Client: The target is the archaeal CRISPR system Cms protein Csm2: MKKVYDDRYRRDRENPRELIEKLLSDLNRPPWKEISKTDGYADKFSGTLRLNTTQLRKFFDTVKNINDKLSSGKSWEEVEGEVWRLIPALKYAKARGLCDDHFVNFVEKGLGKVSRSSNKEEAFKNFAKIFEAVVAYSKYRGK

The starting minibinder is: NVEVSEEKVREVRRLLREELRKILPDPEERERAFREHTDLIIKAIRKYGDSPREAVLLMAYLIKHGLTAEEVANLTDL

Predicted structure:
């Protein structure tokens, strides 16, 4: 009884780690409705973040460019270096106060799952869409 | 923006040469990285008020992980 009531009450206080797990639960078949909806995973996760808009746009543009290269026929091996170099760039941005640990962790875990996927191109494409949803909600909140 | 003195520029150059010797074994890569990243380090000092050591160490971290100066410009706010 009390356990069920406390679980419902705590739903509004989900921590960033839990939201990352939900966002990245299945990169082959993401739960798009729960990710994208108002008060969904991307909306709630964006609310835990402190992101500089210019820095965020640069990261998203890079992710989009990598995805475009894959769509044009480049192999994962040809773009993999660019993908992994996102991580040190994010840590640099964090050191400058332009993003926080939760965002770095989100990207690290997402790219880790992409690298372990049997279809890396599709997993990266889906990660990019989840990334975009988080970015969009972060921008909306800055209004 | 903070003005960067000639003394700070000299210190940046000295420290950057020191760090590049640690992370890039190829002399041509060291020279290219030195030429291409010195101004980015000066920009970082101007923008954030870093000490020369802080700015050099952060940039050396990016160079060690293989970021070119173009990638730094595209992925940072410098």
């Amino acid at each position: 009884m009390k356990k069920v009531y406390d679980d419902r009450y705590r739903r509004d206080r989900e921590n960033p780690r839990e939201l990352i797990e939900k966002l990245l639960s299945d990169l082959n078949r993401p739960p798009w409705k729960e990710i994208s909806k108002t008060d969904g995973y991307a909306d709630k996760f964006s609310g835990t973040l402190r992101l500089n808009t210019t820095q965020l746009r640069k990261f998203f543009d890079t992710v989009k460019n990598i995805n475009d290269k894959l769509s044009s026929g480049k192999s994962w091996e040809e773009v993999e270096g660019e993908v992994w170099r996102l991580i040190p760039a994010l840590k640099y941005a964090k050191a400058r106060g332009l993003c926080d640990d939760h965002f770095v962790n989100f990207v690290e875990k997402g790219l880790g799952k992409v690298s372990r996927s049997s279809n890396k191109e599709e997993a990266f494409k889906n990660f990019a869409k989840i990334f975009e949803a988080v970015v969009a909600y972060s921008k909306y909140r800055g209004k | 923006n903070v003005e960067v003195s000639e003394e700070k520029v000299r210190e940046v150059r000295r420290l950057l040469r020191e760090e590049l010797r640690k992370i890039l074994p190829d002399p041509e890569e060291r020279e290219r990285a030195f030429r291409e990243h010195t101004d980015l380090i000066i920009k970082a000092i101007r923008k954030y008020g870093d000490s020369p050591r802080e700015a050099v160490l952060l940039m050396a971290y990016l160079i060690k992980h293989g970021l070119t100066a173009e990638e730094v410009a595209n992925l940072t706010d410098l």

Consultant: All structures and binding effects here come from computation, not experiment.

Client: What does L58->Y do to the binder?

Consultant: It is predicted to weaken binding. Leucine in helix 3 rests against target Y92, and tyrosine also reaches A95 and R96. Despite added packing elsewhere, binder A73 loses its backbone hydrogen bond to target K58, so the bulky ring may shift the fit.

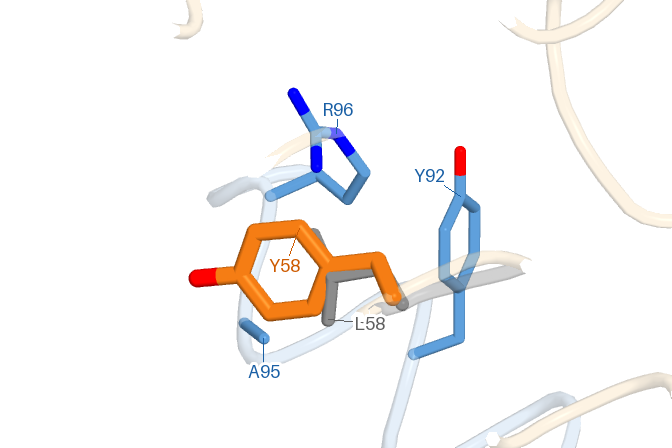
L58->Y, with the old side chain gray, the new one orange, and target Y92, A95 and R96 blue. Dashes in these pictures mark polar contacts in a single prediction; the text follows the consensus of the predictions, so the two can differ.

Client: And D77->E, in the tail?

Consultant: Predicted binding weakens. Aspartate only grazes the target, while the longer glutamate meets target L98. However, binder A73 and T76 both lose backbone hydrogen bonds to target K58, which probably outweighs that gain.

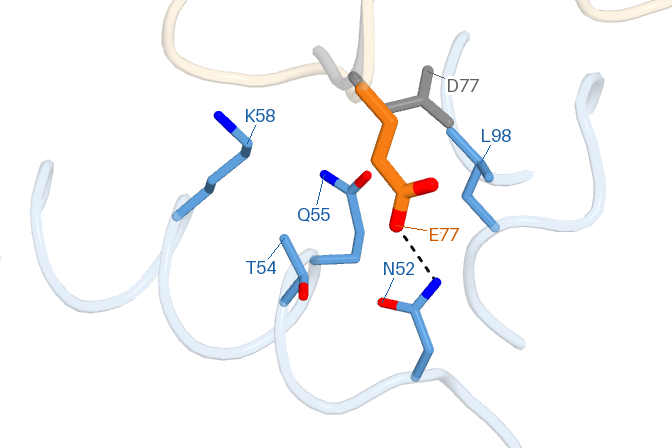
D77->E beside target Q55, K58 and L98.

Client: What about L62->I, in helix 3?

Consultant: That is predicted to weaken binding greatly. Leucine lies against target P88 and Y92, and the variant has no reliable bound arrangement. Isoleucine branches nearer the backbone, so shape may matter here as much as hydrophobicity.

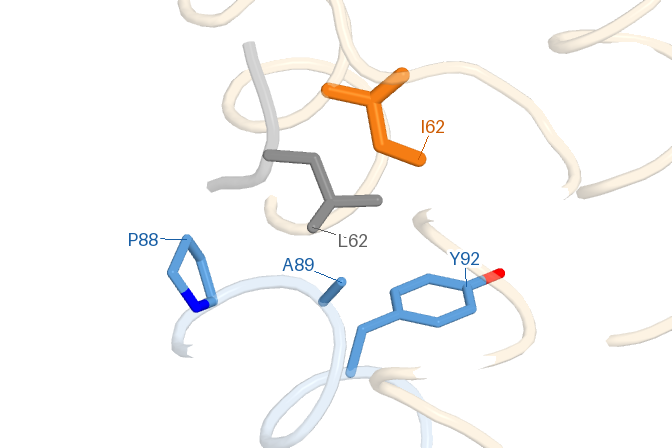
L62->I overlaid on the incumbent's pose, near target P88, A89 and Y92.

Client: How does Y61->M + E71->M + N74->A fare?

Consultant: Binding is expected to weaken sharply, and the binder's placement becomes uncertain. The changes remove a ring lying against target P88 and K91 and a salt bridge to target R85, while binder N74 had little contact. Either loss could be responsible.

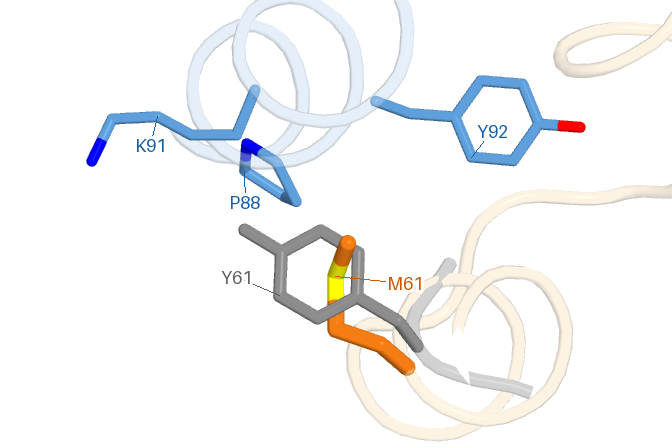
Y61->M beside target P88, K91 and Y92.

Client: And L58->M + Y61->F?

Consultant: This pair is predicted to strengthen binding, and the variant becomes the incumbent. Methionine keeps target Y92 and adds R96, perhaps because a flexible chain fits where tyrosine was awkward. Phenylalanine still covers target P88 and K91, so that packing needs no hydroxyl. Neither change can be credited alone.

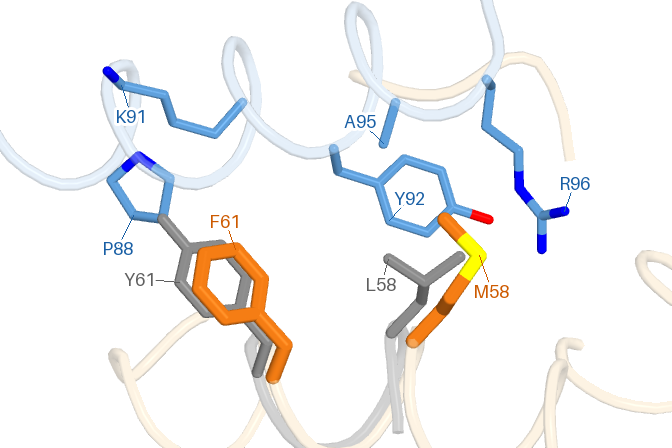
L58->M + Y61->F against target P88, K91, Y92 and R96.

Client: What comes of D50->N + L78->F?

Consultant: Modelled binding weakens greatly, leaving no dependable complex. Neutral asparagine cannot keep the binder loop's salt bridge to target R96, and phenylalanine adds bulk where leucine only brushed target Y92. The lost charge is a plausible cause, but it is not isolated.

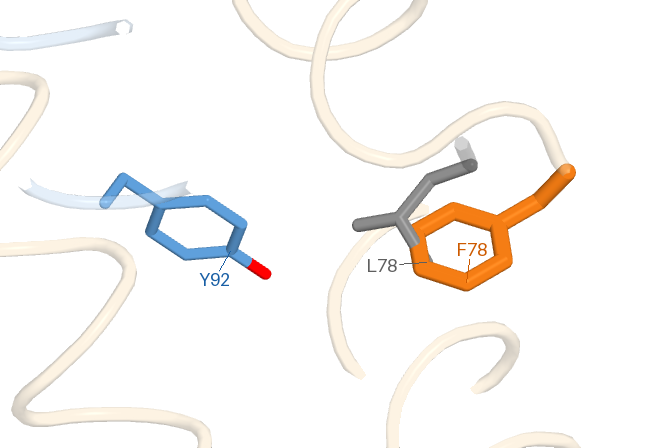
L78->F overlaid on the incumbent's pose, beside target Y92.

Client: What about T76->L?

Consultant: It is predicted to weaken binding severely. This tail threonine touches target Y92 while its backbone hydrogen-bonds to target K58. With leucine the binder cannot be placed reliably, possibly because the larger side chain pushes the tail out of position.

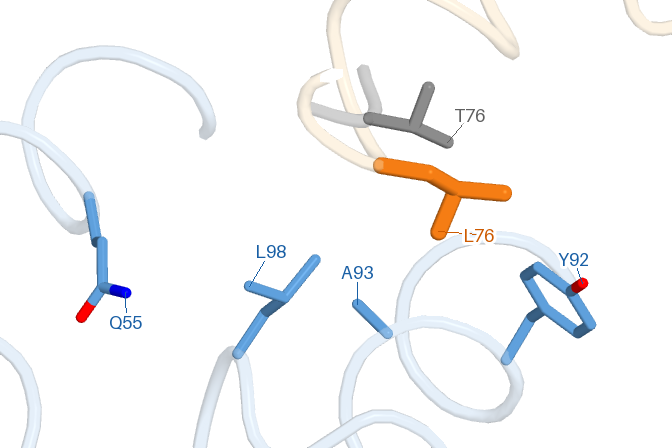
T76->L among target Q55, Y92, A93 and L98.

Client: How about L24->I + A73->K + D77->Q?

Consultant: Together they are predicted to strengthen binding, and all are carried forward. Unlike aspartate, glutamine hydrogen-bonds to target Q55 and lies against K58 and L98. Binder position 24 has no lasting contact and 73 still only skims target K58, so glutamine is the likeliest contributor, though unproven.

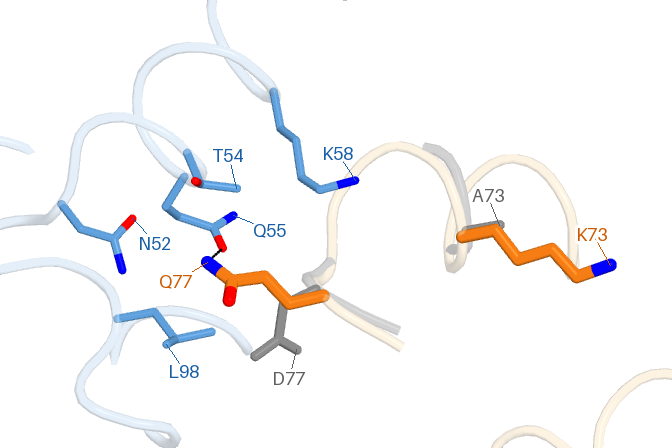
A73->K + D77->Q near target Q55, K58 and L98.

Client: And K8->E, in helix 1?

Consultant: Predicted binding strengthens, making this variant the incumbent. Neither residue touches the target consistently, so contacts do not explain it. Swapping a positive charge for a negative one might suit a site rich in lysine and arginine.

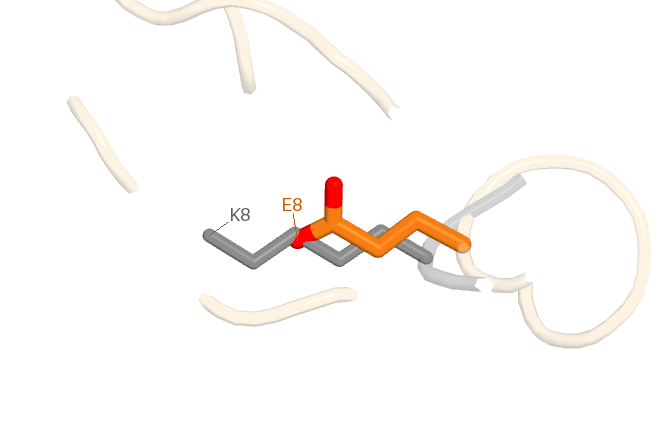
K8->E, with no target residue close enough to show.

Client: What does E71->W + L75->E do in helix 4?

Consultant: It is expected to weaken binding drastically, with no trustworthy bound structure. Tryptophan gives up the salt bridge to target R85. Glutamate puts a charge where leucine nestled among target F59, T62, L86 and A89, probably a costly move in such a nonpolar pocket.

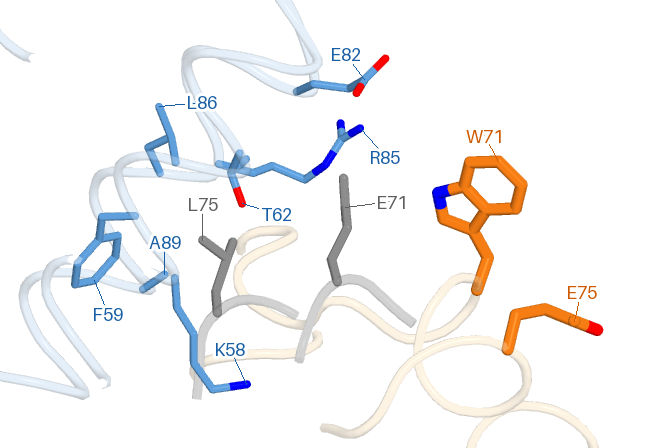
E71->W + L75->E overlaid on the incumbent's pose, near target F59, T62, R85 and L86.

Client: And N74->H, in the same helix?

Consultant: This is predicted to weaken binding. Asparagine makes little contact, whereas histidine meets target K58 and D61 and hydrogen-bonds to the K58 backbone. But binder L75 loses target T62, and binder T76 and Q77 lose hydrogen bonds to target K58 and N52, respectively. The local gain seems to unseat its neighbours.

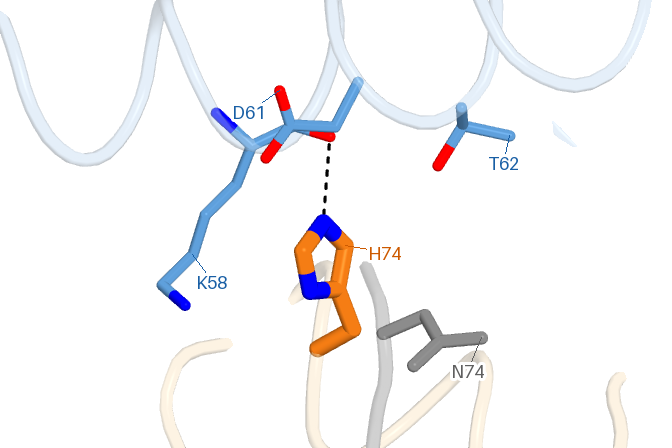
N74->H beside target K58, D61 and T62.

Client: How does L62->M + L67->Q turn out?

Consultant: Computed binding weakens greatly, and no clear binding mode emerges. Both leucines touch target P88, with binder L62 also meeting target Y92 and loop residue L67 meeting target R85. Reshaping one and making the other polar may break up this hydrophobic patch.

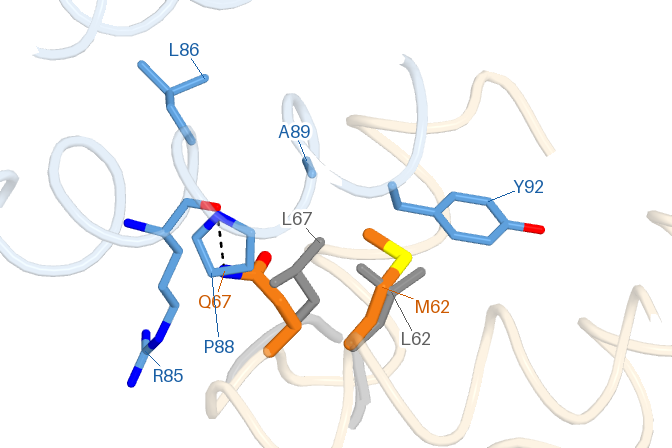
L62->M + L67->Q around target R85, P88 and Y92.

Client: What about L62->Q + E71->L?

Consultant: The prediction is a large weakening, with the complex left uncertain. Glutamine brings a polar group to target P88 and Y92, while leucine cannot pair with the charge of target R85. Either mismatch could account for it.

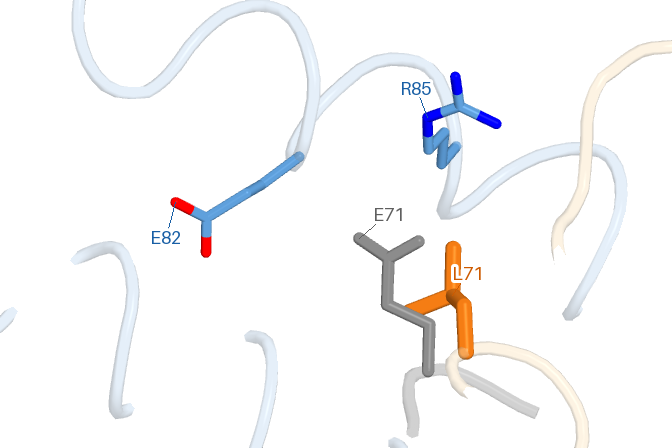
E71->L near target E82 and R85.

Client: And M58->P + L75->R + Q77->W?

Consultant: These are predicted to weaken binding severely, and the binder finds no convincing position. Proline may disrupt helix 3, arginine brings charge to the pocket at target F59, and tryptophan removes the amide that bonded to target N52 and Q55. Their effects cannot be separated.

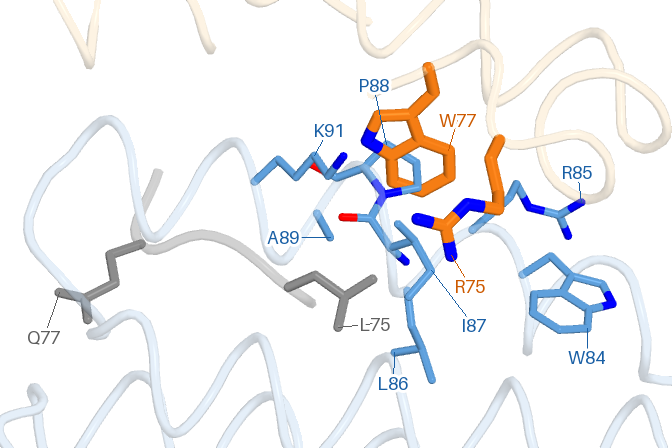
L75->R + Q77->W overlaid on the incumbent's pose, with target R85, L86, P88 and A89.

Client: What happens with I24->L + M58->L + Q77->D?

Consultant: Restoring these starting residues is predicted to weaken binding greatly. Binder position 58 loses target R96, and 77 loses its packing and its hydrogen bonds to target N52 and Q55. Binder position 24 still has no steady contact, which points toward M58 and Q77 without isolating either.

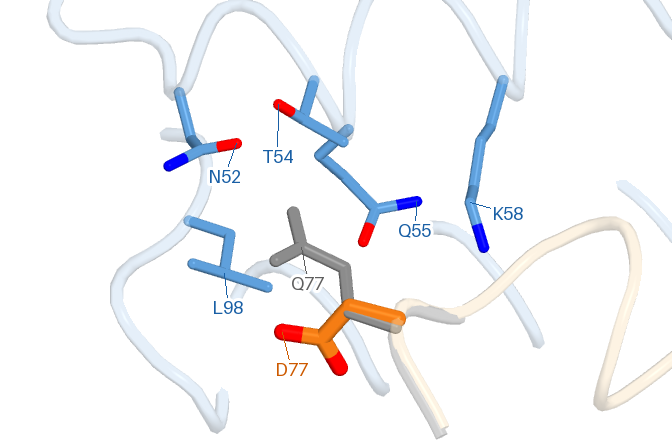
Q77->D near target N52, T54, Q55, K58 and L98.

Client: And K43->R + E71->D + L75->F?

Consultant: Modelled binding weakens sharply, with no reliable fit, although each change keeps its chemical class. Aspartate may be too short for target R85, and phenylalanine too large for the pocket at target F59. Binder K43 had no stable contact to lose.

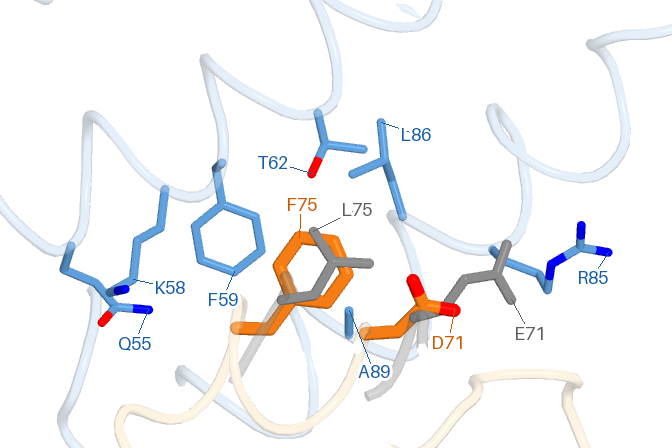
E71->D + L75->F among target F59, T62, R85, L86 and A89.

Client: Which design is best overall?

Consultant: The incumbent, carrying K8->E + L24->I + L58->M + Y61->F + A73->K + D77->Q, is predicted to bind far more strongly than the start: NVEVSEEEVREVRRLLREELRKIIPDPEERERAFREHTDLIIKAIRKYGDSPREAVLMMAFLIKHGLTAEEVKNLTQL

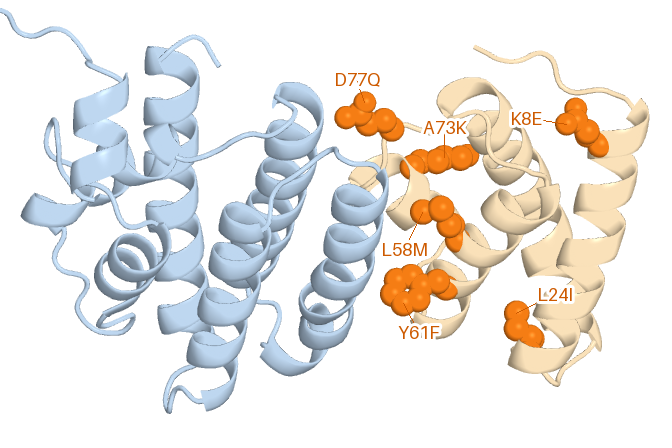
The final complex, with the target pale blue, the binder pale orange and changed side chains as orange spheres.

Client: What does this target want from a binder?

Consultant: The predictions favor closely fitted nonpolar side chains: binder L75 in the pocket at target F59 and L86, L62 and L67 around target P88, an aromatic ring at 61 against target P88 and K91, and flexible M58 across target Y92 and R96. Around these, they favor acidic binder D50 and E71 paired with target R96 and R85, a small threonine at 76, and a hydrogen-bonding glutamine at 77. Away from the interface, glutamate is preferred to lysine at binder position 8.

They disfavor isoleucine at binder position 62, leucine at 76, and larger side chains that gain contacts while costing the binder's backbone hydrogen bonds to target K58. Charge or bulk at binder position 75 and loss of either salt bridge also look harmful, though that evidence comes only from combined changes.